# Binder substitutions on a strand-and-loop face of a DUF3304 protein

The target is a DUF3304 domain-containing protein from Rhodocyclales, possibly a single domain of it. The binder is a helical minibinder of 67 residues.

Target sequence: MTTFNTRTTCGRMFMALILSVGISACGAGEPQSVGLTEIAYNYSQESFAWVKVNGKTVGTALEAVVPGAVGGGGSMCCFMLPVGTKQVEVYFEPAEGDGYTLTATIEKWWPDLAHYGVVHILPGRKVVMQVTPSAPLPRKDLLEAQQRALGLPVGTLFQMWSAGPRERIDGKE

Starting binder sequence: SSEEFDKKTLEEAMEIIISGGLSPEFLKKVFEKVEKKSDDPEEIKKKKVEILSDKYNFNQKMKKLLN

The predicted pose of the binder on its target:
Amino acid sequence: MTTFNTRTTCGRMFMALILSVGISACGAGEPQSVGLTEIAYNYSQESFAWVKVNGKTVGTALEAVVPGAVGGGGSMCCFMLPVGTKQVEVYFEPAEGDGYTLTATIEKWWPDLAHYGVVHILPGRKVVMQVTPSAPLPRKDLLEAQQRALGLPVGTLFQMWSAGPRERIDGKE
Amino acid sequence: SSEEFDKKTLEEAMEIIISGGLSPEFLKKVFEKVEKKSDDPEEIKKKKVEILSDKYNFNQKMKKLLN
């Protein structure tokens, strides 16, 4: 009577599983990381199907806006960011055309205040990341600074804007 | 007739922030991009659901933050 040869199949899966577990144990010596909920704001006249940081989607379906406006999208858990990171690569997949990568600077941030990772997509293909304790409103100062840098008319159409970059007063918030 | 007001544009921008700004025409283009990036019907379905869920969750989060 012939029986199924499940031993060979299980053996191969078992070896692959063992190797995967062994690789996962390589966390020793890893620098501390924070887990962030991602938000993306689009201040630009380009539309994006999705936007990724370190292979992780941080925003989807980000439609172009009129000059001076802002749109939103993306609220995904969880993007892992190593403590001390000062810049990241951001991948943009436009709704039409080929994808591309930009380097985002990360505004000064503190691990004990790190709960949200906010990607600001500005006109002229500039991207800035912000790390915050709570979900912020869009950044008027970033938009206006970029408008000035590009020689565009300076102005915004909203009344509800963040106060600016995160500041920390020594000791407490 | 006031030149300092464009209330319609401002309201549209506010709705985009609050709602996630998803026009049907743009969503169609995004779904076409998903279909171009994959040959697997199940992967396409999962990605479309991911996008819709992402926009829904963002809209719900923004409503709570702005209230």
């Amino acid at each position: 009577m012939t029986t199924f040869n499940t031993r060979t199949t299980c053996g191969r899966m078992f070896m692959a599983l063992i190797l995967s577990v062994g690789i996962s144990a390589c966390g020793a010596g890893e620098p501390q990381s924070v887990g962030l909920t991602e938000i993306a704001y689009n201040y630009s006249q380009e539309s994006f199907a999705w936007v990724k940081v370190n292979g992780k989607t941080v925003g989807t379906a980000l439609e172009a806006v009129v000059p001076g406006a802002v749109g939103g999208g993306g609220s995904m858990c969880c993007f892992m960011l190593p403590v001390g990171t000062k810049q990241v690569e951001v991948y943009f997949e436009p709704a039409e055309g080929d994808g591309y990568t930009l380097t985002a600077t990360i505004e000064k941030w503190w691990p004990d205040l790190a709960h949200y990772g906010v990607v600001h997509i500005l006109p002229g293909r500039k991207v800035v990341m912000q790390v915050t304790p709570s979900a912020p409103l869009p950044r008027k100062d970033l938009l206006e600074a970029q408008q000035r840098a590009l020689g565009l008319p300076v102005g915004t159409l909203f009344q509800m804007w963040s106060a600016g970059p995160r500041e920390r007063i020594d000791g407490k918030e | 007739s006031s030149e300092e007001f464009d209330k319609k544009t401002l309201e549209e921008a506010m709705e985009i922030i609050i709602s996630g700004g998803l026009s049907p025409e743009f969503l169609k283009k995004v779904f076409e991009k998903v279909e171009k990036k994959s040959d697997d019907p199940e992967e396409i379905k999962k990605k479309k659901v991911e996008i819709l869920s992402d926009k829904y969750n963002f809209n719900q989060k923004m409503k709570k933050l702005l209230n």

All structures and binding effects here are computed predictions; none has been measured.

What does the site offer? The target presents strands edged by loops. Ile39, Tyr41, Ala49, Trp50 and Ala61 give it nonpolar and aromatic surface. Glu63, Glu93 and Glu96 add negative charge. Gly72, Gly73 and Gly74 have no side chains, so their backbone is exposed, and Thr60 and Ser75 are small and polar.

How does the starting binder meet it? Helix 3 sets Phe26 and Val30 against the nonpolar surface, while Lys29, Lys33 and Lys37 pair with target glutamates. Helix 4 brings Ile51, Asp54, Lys55 and Phe58 to the threonine and glycine region.

Each mutant below is compared with the reference, meaning the best predicted design so far. The reference changes only when a mutant is predicted to bind better.

## Ser23Asn and Lys29Tyr

Problem: The reference is the starting design. Binder Ser23, in the loop before helix 3, hydrogen-bonds to target Glu63 through both its backbone and its side chain. Binder Lys29, on helix 3, forms a salt bridge with target Glu96. What happens when Ser23 becomes asparagine and Lys29 becomes tyrosine?

Solution: The mutant is predicted to bind far worse, so the reference stays. Asn23 keeps a side-chain hydrogen bond to Glu63 but loses the backbone one. Tyr29 turns to target Ala95, touching it and bonding to its backbone. A likely reason is that uncharged tyrosine cannot replace lysine's attraction to Glu96, though the two substitutions are not separated here.

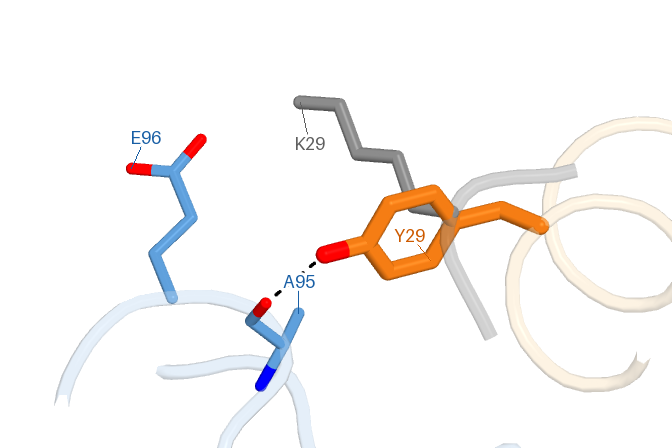
Lys29Tyr in close-up, with the old side chain in gray, the new one in orange and target residues Ala95 and Glu96 in blue. Only one of the repeated predictions is pictured each time, with dashes for its possible hydrogen bonds; the text goes by what most predictions agree on, which may be fewer bonds.

## Glu50Ile and Phe58Ile

Problem: Both residues lie on helix 4 of the binder. In the starting design, Glu50 only just reaches target Met76, while Phe58 covers target Ile39, Gly73, Gly74 and Ser75. Can isoleucine serve at both positions?

Solution: This pair underperforms the reference in silico, and the starting design is kept. Ile50 still makes only marginal contact with Met76, and Ile58 keeps Gly74 alone. The binder also shifts on the target, and Asp54 loses some of its contacts. Isoleucine is smaller than phenylalanine and has no aromatic ring, which may leave the glycine surface poorly covered. The shift makes it hard to assign blame.

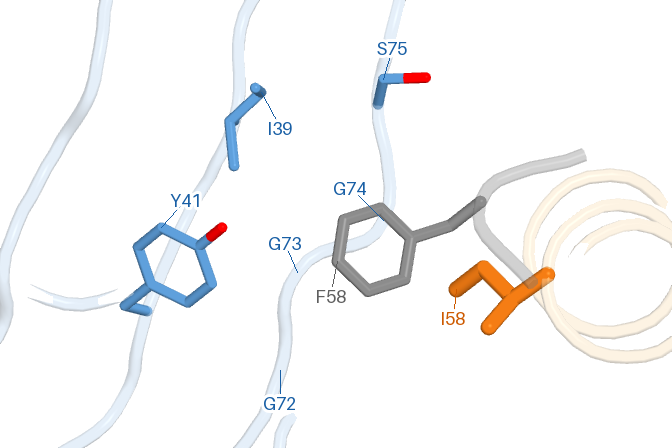
Phe58Ile in close-up, with target residues Ile39, Tyr41, Gly72, Gly73, Gly74 and Ser75.

## Gly21Asn and Phe26Met

Problem: Binder Gly21, near the loop before helix 3, comes only marginally close to target Glu63. Binder Phe26, on helix 3, rests against target Ser47, Ala61, Leu62, Glu63 and Ala95. Does the starting design tolerate asparagine at 21 and methionine at 26?

Solution: Predicted affinity is lower, and the reference does not change. Asn21 gains nothing firm. Met26 holds most of the old contacts but drops Leu62, while Phe58 and Leu65 pick up target Tyr41 and Leu137 elsewhere. Perhaps flexible methionine fills this nonpolar patch less well than a rigid aromatic ring, but the effect of Gly21Asn is not isolated.

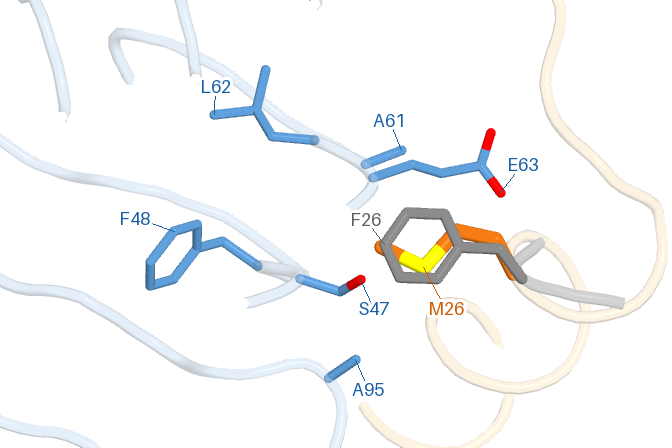
Phe26Met in close-up, with target residues Ser47, Phe48, Ala61, Leu62, Glu63 and Ala95.

## Lys61Leu

Problem: Binder Lys61 sits toward the end of helix 4, where it lies against target Ser75. What does a single substitution to leucine do to the starting design?

Solution: This mutant is a better predicted binder and becomes the new reference, carrying Leu61 forward. The new side chain leaves Ser75 and settles against target Ile39 and Ala135. Nearby, Phe58 gains Tyr41 and gives up Ser75, and Leu66 reaches Met160. The probable reason is simple: leucine suits nonpolar neighbours better than a charged lysine does.

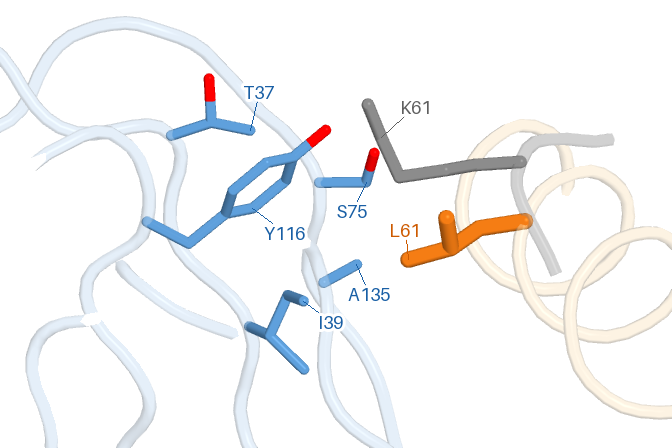
Lys61Leu in close-up, with target residues Thr37, Ile39, Ser75, Tyr116 and Ala135.

## Lys37Ile and Asp54Trp

Problem: The reference now contains Leu61. Binder Lys37, on helix 3, touches target Trp50 and forms a salt bridge with target Glu93. Binder Asp54, on helix 4, hydrogen-bonds through its side chain to Thr60 and to the backbone of Thr60 and Gly74. Can isoleucine and tryptophan take over?

Solution: The double mutant is predicted to be strongly deleterious, and the Leu61 design remains the reference. Ile37 keeps Trp50 but loses the salt bridge. Trp54 touches many more target residues, from Glu38 and Thr57 through Met76, and gains a backbone-to-backbone hydrogen bond with Ser75. The contacts therefore do not explain the large drop. Tryptophan's bulk may carry a cost that a contact list misses.

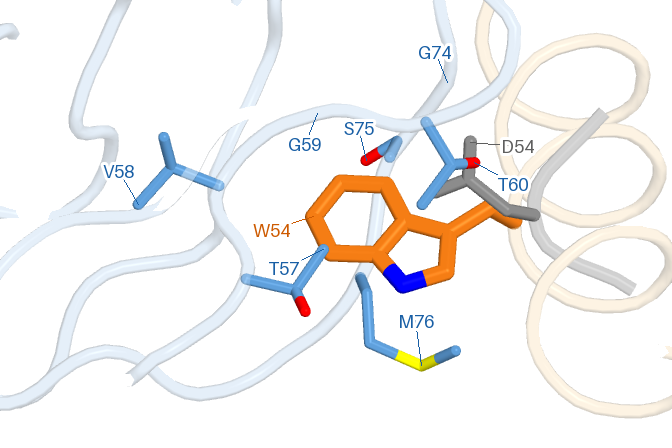
Asp54Trp in close-up, with target residues Thr57, Val58, Gly59, Thr60, Gly74, Ser75 and Met76.

## Gly21Tyr, Ser23Lys and Phe58Gln

Problem: In the Leu61 reference, binder Gly21 is at the fringe of target Glu63, and Ser23 hydrogen-bonds to that glutamate through backbone and side chain. Phe58 covers target Tyr41 and Gly72 to Gly74. What if these become tyrosine, lysine and glutamine?

Solution: The triple mutant is a poorer predicted binder, so nothing is carried forward. Tyr21 finds no lasting target contact, whereas Lys23 forms a salt bridge with Glu63. Gln58 stays on the glycines and bonds to the backbone of Gly72, but loses Tyr41. Swapping an aromatic side chain for a polar one probably weakens the nonpolar contact here, although three changes arrived together.

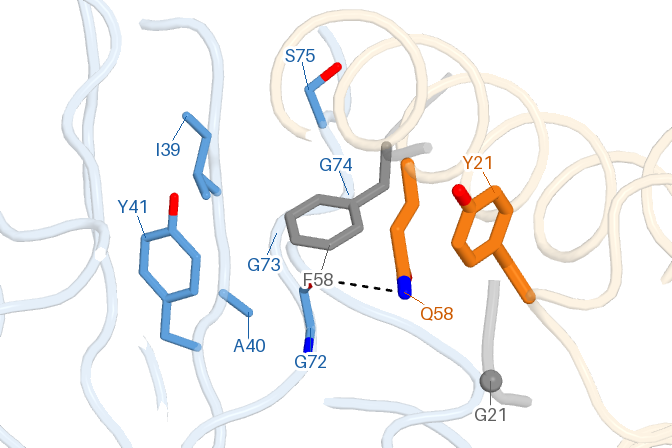
Phe58Gln and Gly21Tyr in close-up, with target residues Ile39, Ala40, Tyr41, Gly72, Gly73, Gly74 and Ser75.

## Asp54Met and Lys55Gln

Problem: These neighbours sit on helix 4 of the Leu61 reference. Binder Asp54 makes hydrogen bonds around target Thr60 and Gly74. Lys55 reaches the backbone of target Ala61 and Gly72 and also lies against Ala61. How does the binder fare with methionine and glutamine instead?

Solution: The pair outperforms the reference in silico, and both substitutions join Leu61 in the new reference. Met54 spreads over target Thr57 to Thr60 and Gly74 to Met76, with a backbone-to-backbone hydrogen bond to Ser75. Gln55 bonds to both the side chain and backbone of Thr60 and touches Ala61 and Gly73. Methionine's long, nonpolar chain plausibly suits this surface, and neutral glutamine can pair with threonine. The share owed to each is unknown.

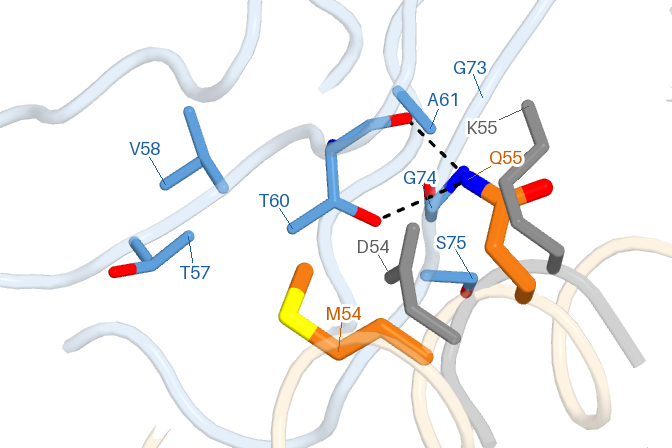
Asp54Met and Lys55Gln in close-up, with target residues Thr57, Val58, Thr60, Ala61, Gly73, Gly74 and Ser75.

## Asn57Asp

Problem: The reference now carries Met54, Gln55 and Leu61. Binder Asn57, on helix 4, touches target Ser75 and hydrogen-bonds to its backbone. Does aspartate, similar in size but negatively charged, do the same job?

Solution: The substitution is predicted to be neutral, and the reference is retained. Asp57 still touches Ser75, but the hydrogen bond is gone. That bond probably contributes little to predicted binding.

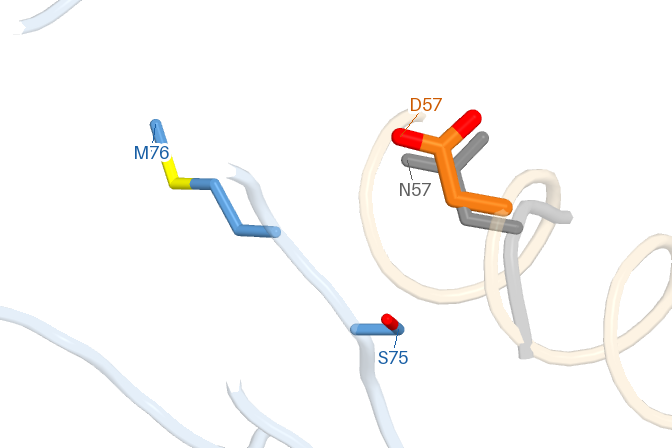
Asn57Asp in close-up, with target residues Ser75 and Met76.

## Leu66Tyr

Problem: Binder Leu66 is near the end of helix 4, at the margin of target Leu137. Would a larger aromatic residue improve the grip?

Solution: Predicted affinity is essentially unchanged, so leucine stays in the reference. Tyr66 does make firmer contact with Leu137. Meanwhile Gln55 exchanges its bond to the backbone of Thr60 for one to the backbone of Gly74. Extra contact at the edge of the interface may simply add little.

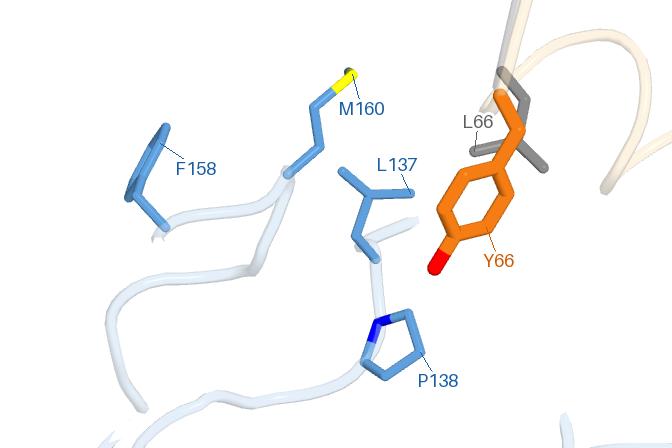
Leu66Tyr in close-up, with target residues Leu137, Pro138, Phe158 and Met160.

## Glu15Gln, Phe31Met and Gln60Glu

Problem: Binder Glu15 is on helix 2, Phe31 on helix 3 and Gln60 on helix 4. None has a steady contact with the target in the reference. Do glutamine, methionine and glutamate at these positions matter?

Solution: The triple mutant performs about as well as the reference in silico, and the reference is unchanged. The new residues do not contact the target either. With all three away from the interface, a small effect is unsurprising, though opposing effects could cancel.

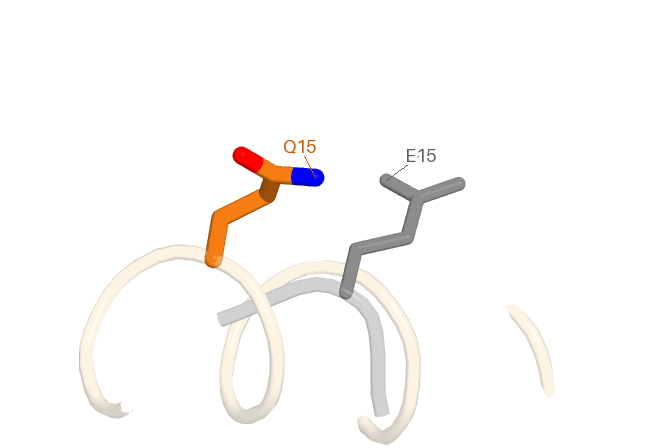
Glu15Gln in close-up, with no target residue close enough to be drawn.

## Lys29Tyr

Problem: Tyrosine at position 29 now stands alone, in the reference with Met54, Gln55 and Leu61. Here binder Lys29, on helix 3, only grazes target Glu96. What does the substitution do by itself?

Solution: It is predicted to be deleterious, and Lys29 stays. Tyr29 again touches target Ala95 and bonds to its backbone. Nearby Lys33 loses its contact with Ala95 and its hydrogen bonds to the backbone of Pro94 and Gly97. Losing positive charge near Glu96, together with the disturbance to Lys33, is a reasonable explanation.

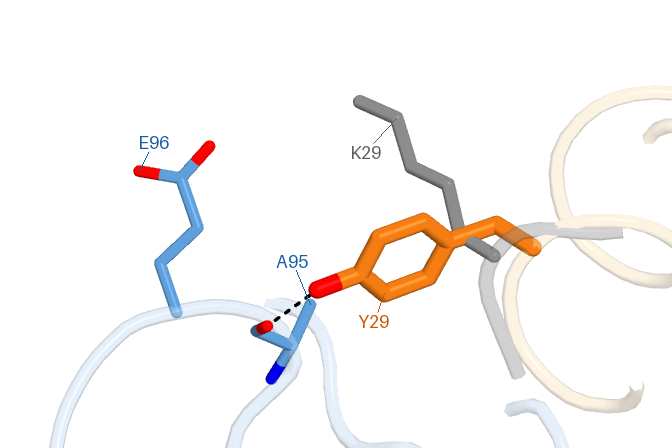
Lys29Tyr in close-up, with target residues Ala95 and Glu96.

## Ser23Leu

Problem: In the current reference, binder Ser23 in the loop before helix 3 has only a faint contact with target Glu63. Is anything gained or lost by making it leucine?

Solution: The outcome is predicted to be neutral, so serine remains. Leu23 is no closer to Glu63 than serine was. With so little contact before or after, the side chain here probably has little influence.

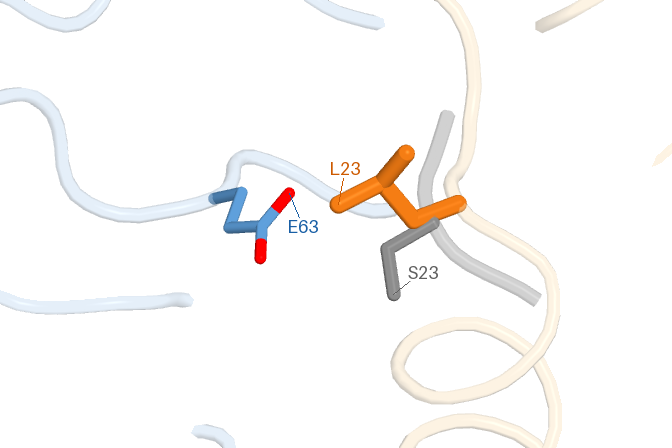
Ser23Leu in close-up, with target residue Glu63.

## Gly20Gln and Glu43Lys

Problem: Binder Gly20 is at the end of helix 2 and Glu43 is on helix 4, both without steady target contact. Does adding a side chain at one and reversing the charge at the other affect binding?

Solution: Predicted binding is about the same, and the reference stands. Neither Gln20 nor Lys43 finds the target. Distance from the interface is the likeliest reason.

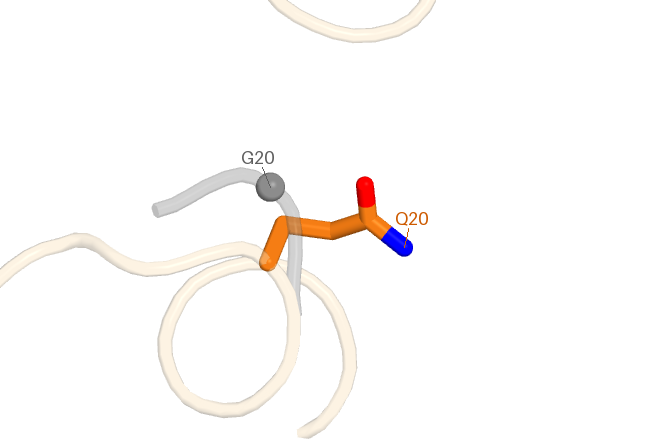
Gly20Gln in close-up, with no target residue close enough to be drawn.

## Val30Leu and Gln55Lys

Problem: Binder Val30, on helix 3, sits against target Ala49 and Ala61. Gln55, on helix 4, hydrogen-bonds to the side chain and backbone of target Thr60. What follows from a longer nonpolar residue at 30 and a return to lysine at 55?

Solution: This mutant is predicted to bind far worse, and the reference keeps Val30 and Gln55. Leu30 touches the same two alanines. Lys55 leaves Thr60 and bonds to the backbone of Ala61 and Gly72, while Phe26, Lys33 and Met54 each lose a contact. Losing the pairing with Thr60 may hurt, but the size of the drop cannot be assigned to either change.

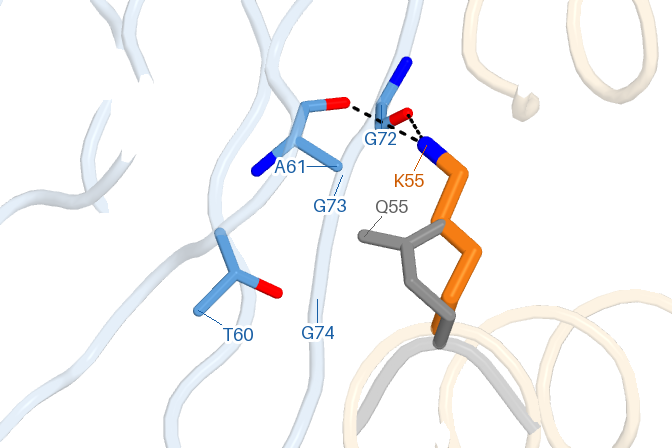
Gln55Lys in close-up, with target residues Thr60, Ala61, Gly72, Gly73 and Gly74.

## Val30Leu and Leu61Ile

Problem: Leucine at position 30 is now combined with isoleucine at 61. In the reference, binder Val30 contacts target Ala49 and Ala61, and binder Leu61 contacts target Ile39 and Ala135. Can these nonpolar side chains be exchanged freely?

Solution: The pair is a poorer predicted binder, leaving the reference as it was. Leu30 adds target Ala95, but Ile61 loses Ala135. Lys33, Lys47 and Gln55 also each lose a contact. The altered side-chain shapes may fit less well, even though their polarity is unchanged.

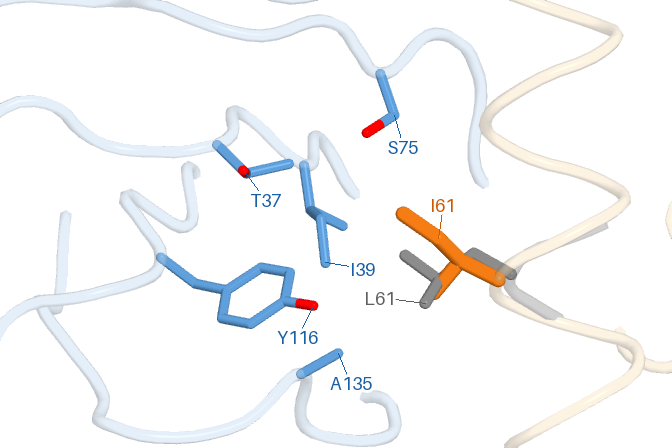
Leu61Ile in close-up, with target residues Thr37, Ile39, Ser75, Tyr116 and Ala135.

## Glu50Arg, Met54Leu and Phe58Ile

Problem: All three binder residues are on helix 4. In the reference, Glu50 hydrogen-bonds to target Thr57, Met54 covers Thr57 to Thr60 and Gly74 to Met76, and Phe58 covers Tyr41 and Gly72 to Gly74. How do arginine, leucine and isoleucine compare?

Solution: Predicted affinity is far lower, and none of the three is adopted. The model no longer places the binder reliably, so its new contacts cannot be read. Less reach at 54 and the lost aromatic ring at 58 may both contribute, but this mutant cannot tell them apart.

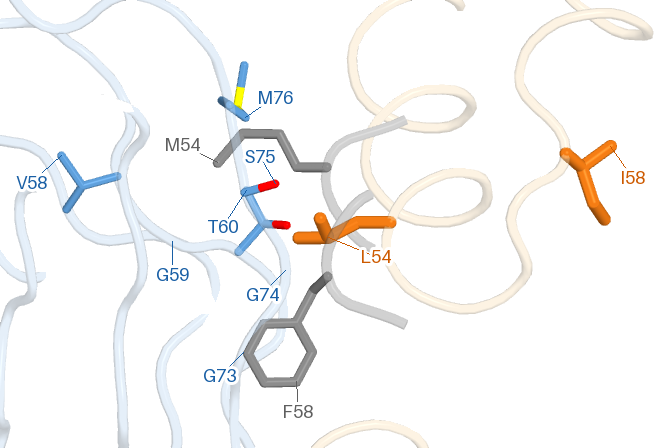
Met54Leu and Phe58Ile in close-up, with target residues Val58, Gly59, Thr60, Gly73, Gly74, Ser75 and Met76.

## Lys37Met

Problem: Binder Lys37, on helix 3, touches target Trp50 and forms a salt bridge with target Glu93. Is that charge needed?

Solution: Apparently not: the substitution is predicted to be neutral, and the reference still has lysine. Met37 gives up the salt bridge but stays against Trp50 and Glu93. Its nonpolar contact may offset the lost charge.

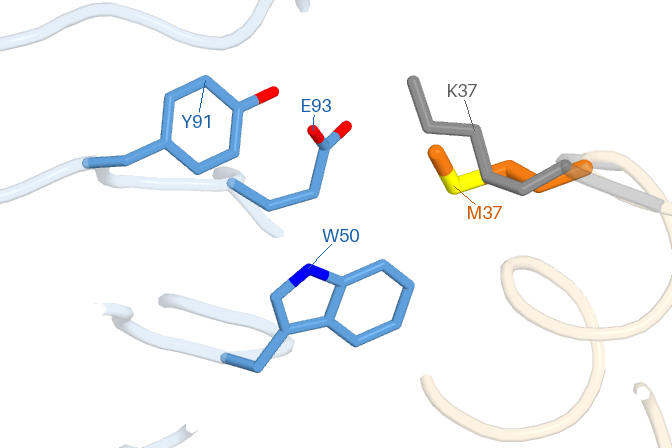
Lys37Met in close-up, with target residues Trp50, Tyr91 and Glu93.

## Asp6Glu, Ala13Lys and Asn57Leu

Problem: Binder Asp6, on helix 1, and Ala13, on helix 2, have no steady target contact in the reference. Asn57, on helix 4, touches target Ser75 and bonds to its backbone. What is the combined effect of glutamate, lysine and leucine?

Solution: The triple mutant is predicted to bind better, and all three substitutions enter the reference. Glu6 and Lys13 still make no steady contact. Leu57 stays against Ser75 without the hydrogen bond, while Phe26 and Gln55 each lose a contact. The contacts do not explain the gain, and no single substitution can claim it.

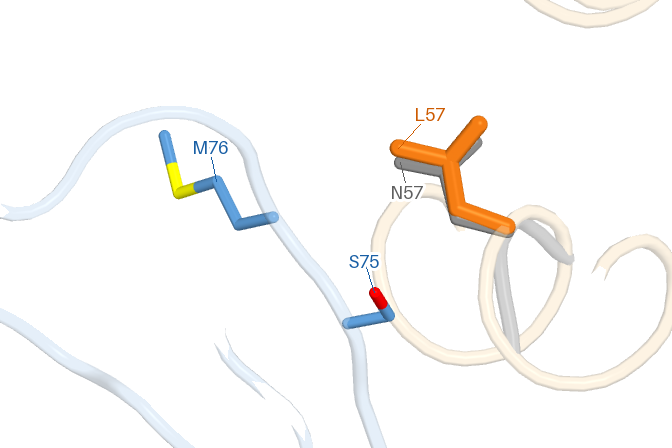
Asn57Leu in close-up, with target residues Ser75 and Met76.

## The best predicted design

The last mutant is the overall best. It carries Asp6Glu, Ala13Lys, Asp54Met, Lys55Gln, Asn57Leu and Lys61Leu, and is predicted to bind far better than the starting design.

Final binder sequence: SSEEFEKKTLEEKMEIIISGGLSPEFLKKVFEKVEKKSDDPEEIKKKKVEILSMQYLFNQLMKKLLN

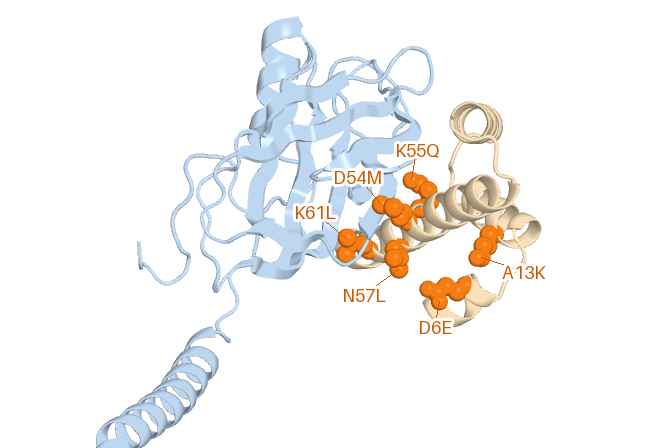
The whole final complex, with the target in pale blue, the binder in pale orange and the side chains that differ from the start as orange spheres.

## What this target wants from a binder

Which positions on helix 3 carry the interface? The predictions favor a positive charge at 29, near target Glu96; tyrosine fails there even alone. Lys33 pairs with Glu93 but was never varied. Position 37 accepts lysine or methionine against Trp50. Phe26 and Val30 are best kept, although their replacements were tested only alongside other changes.

What does helix 4 need? Leucine at 61 is the clearest single gain, meeting Ile39 and Ala135. Methionine at 54 and glutamine at 55 are favored as a pair over aspartate and lysine. An aromatic ring at 58 seems valuable over Tyr41 and the glycines, since every mutant without it is predicted to be worse, always with other changes present. Position 57 tolerates asparagine or aspartate, and leucine there belongs to a favorable group.

What should be avoided? The predictions advise against removing the charge at 29, and more tentatively against tryptophan at 54 or smaller or polar residues at 58. More contacts do not guarantee a better prediction, as tryptophan at 54 and tyrosine at 66 both show.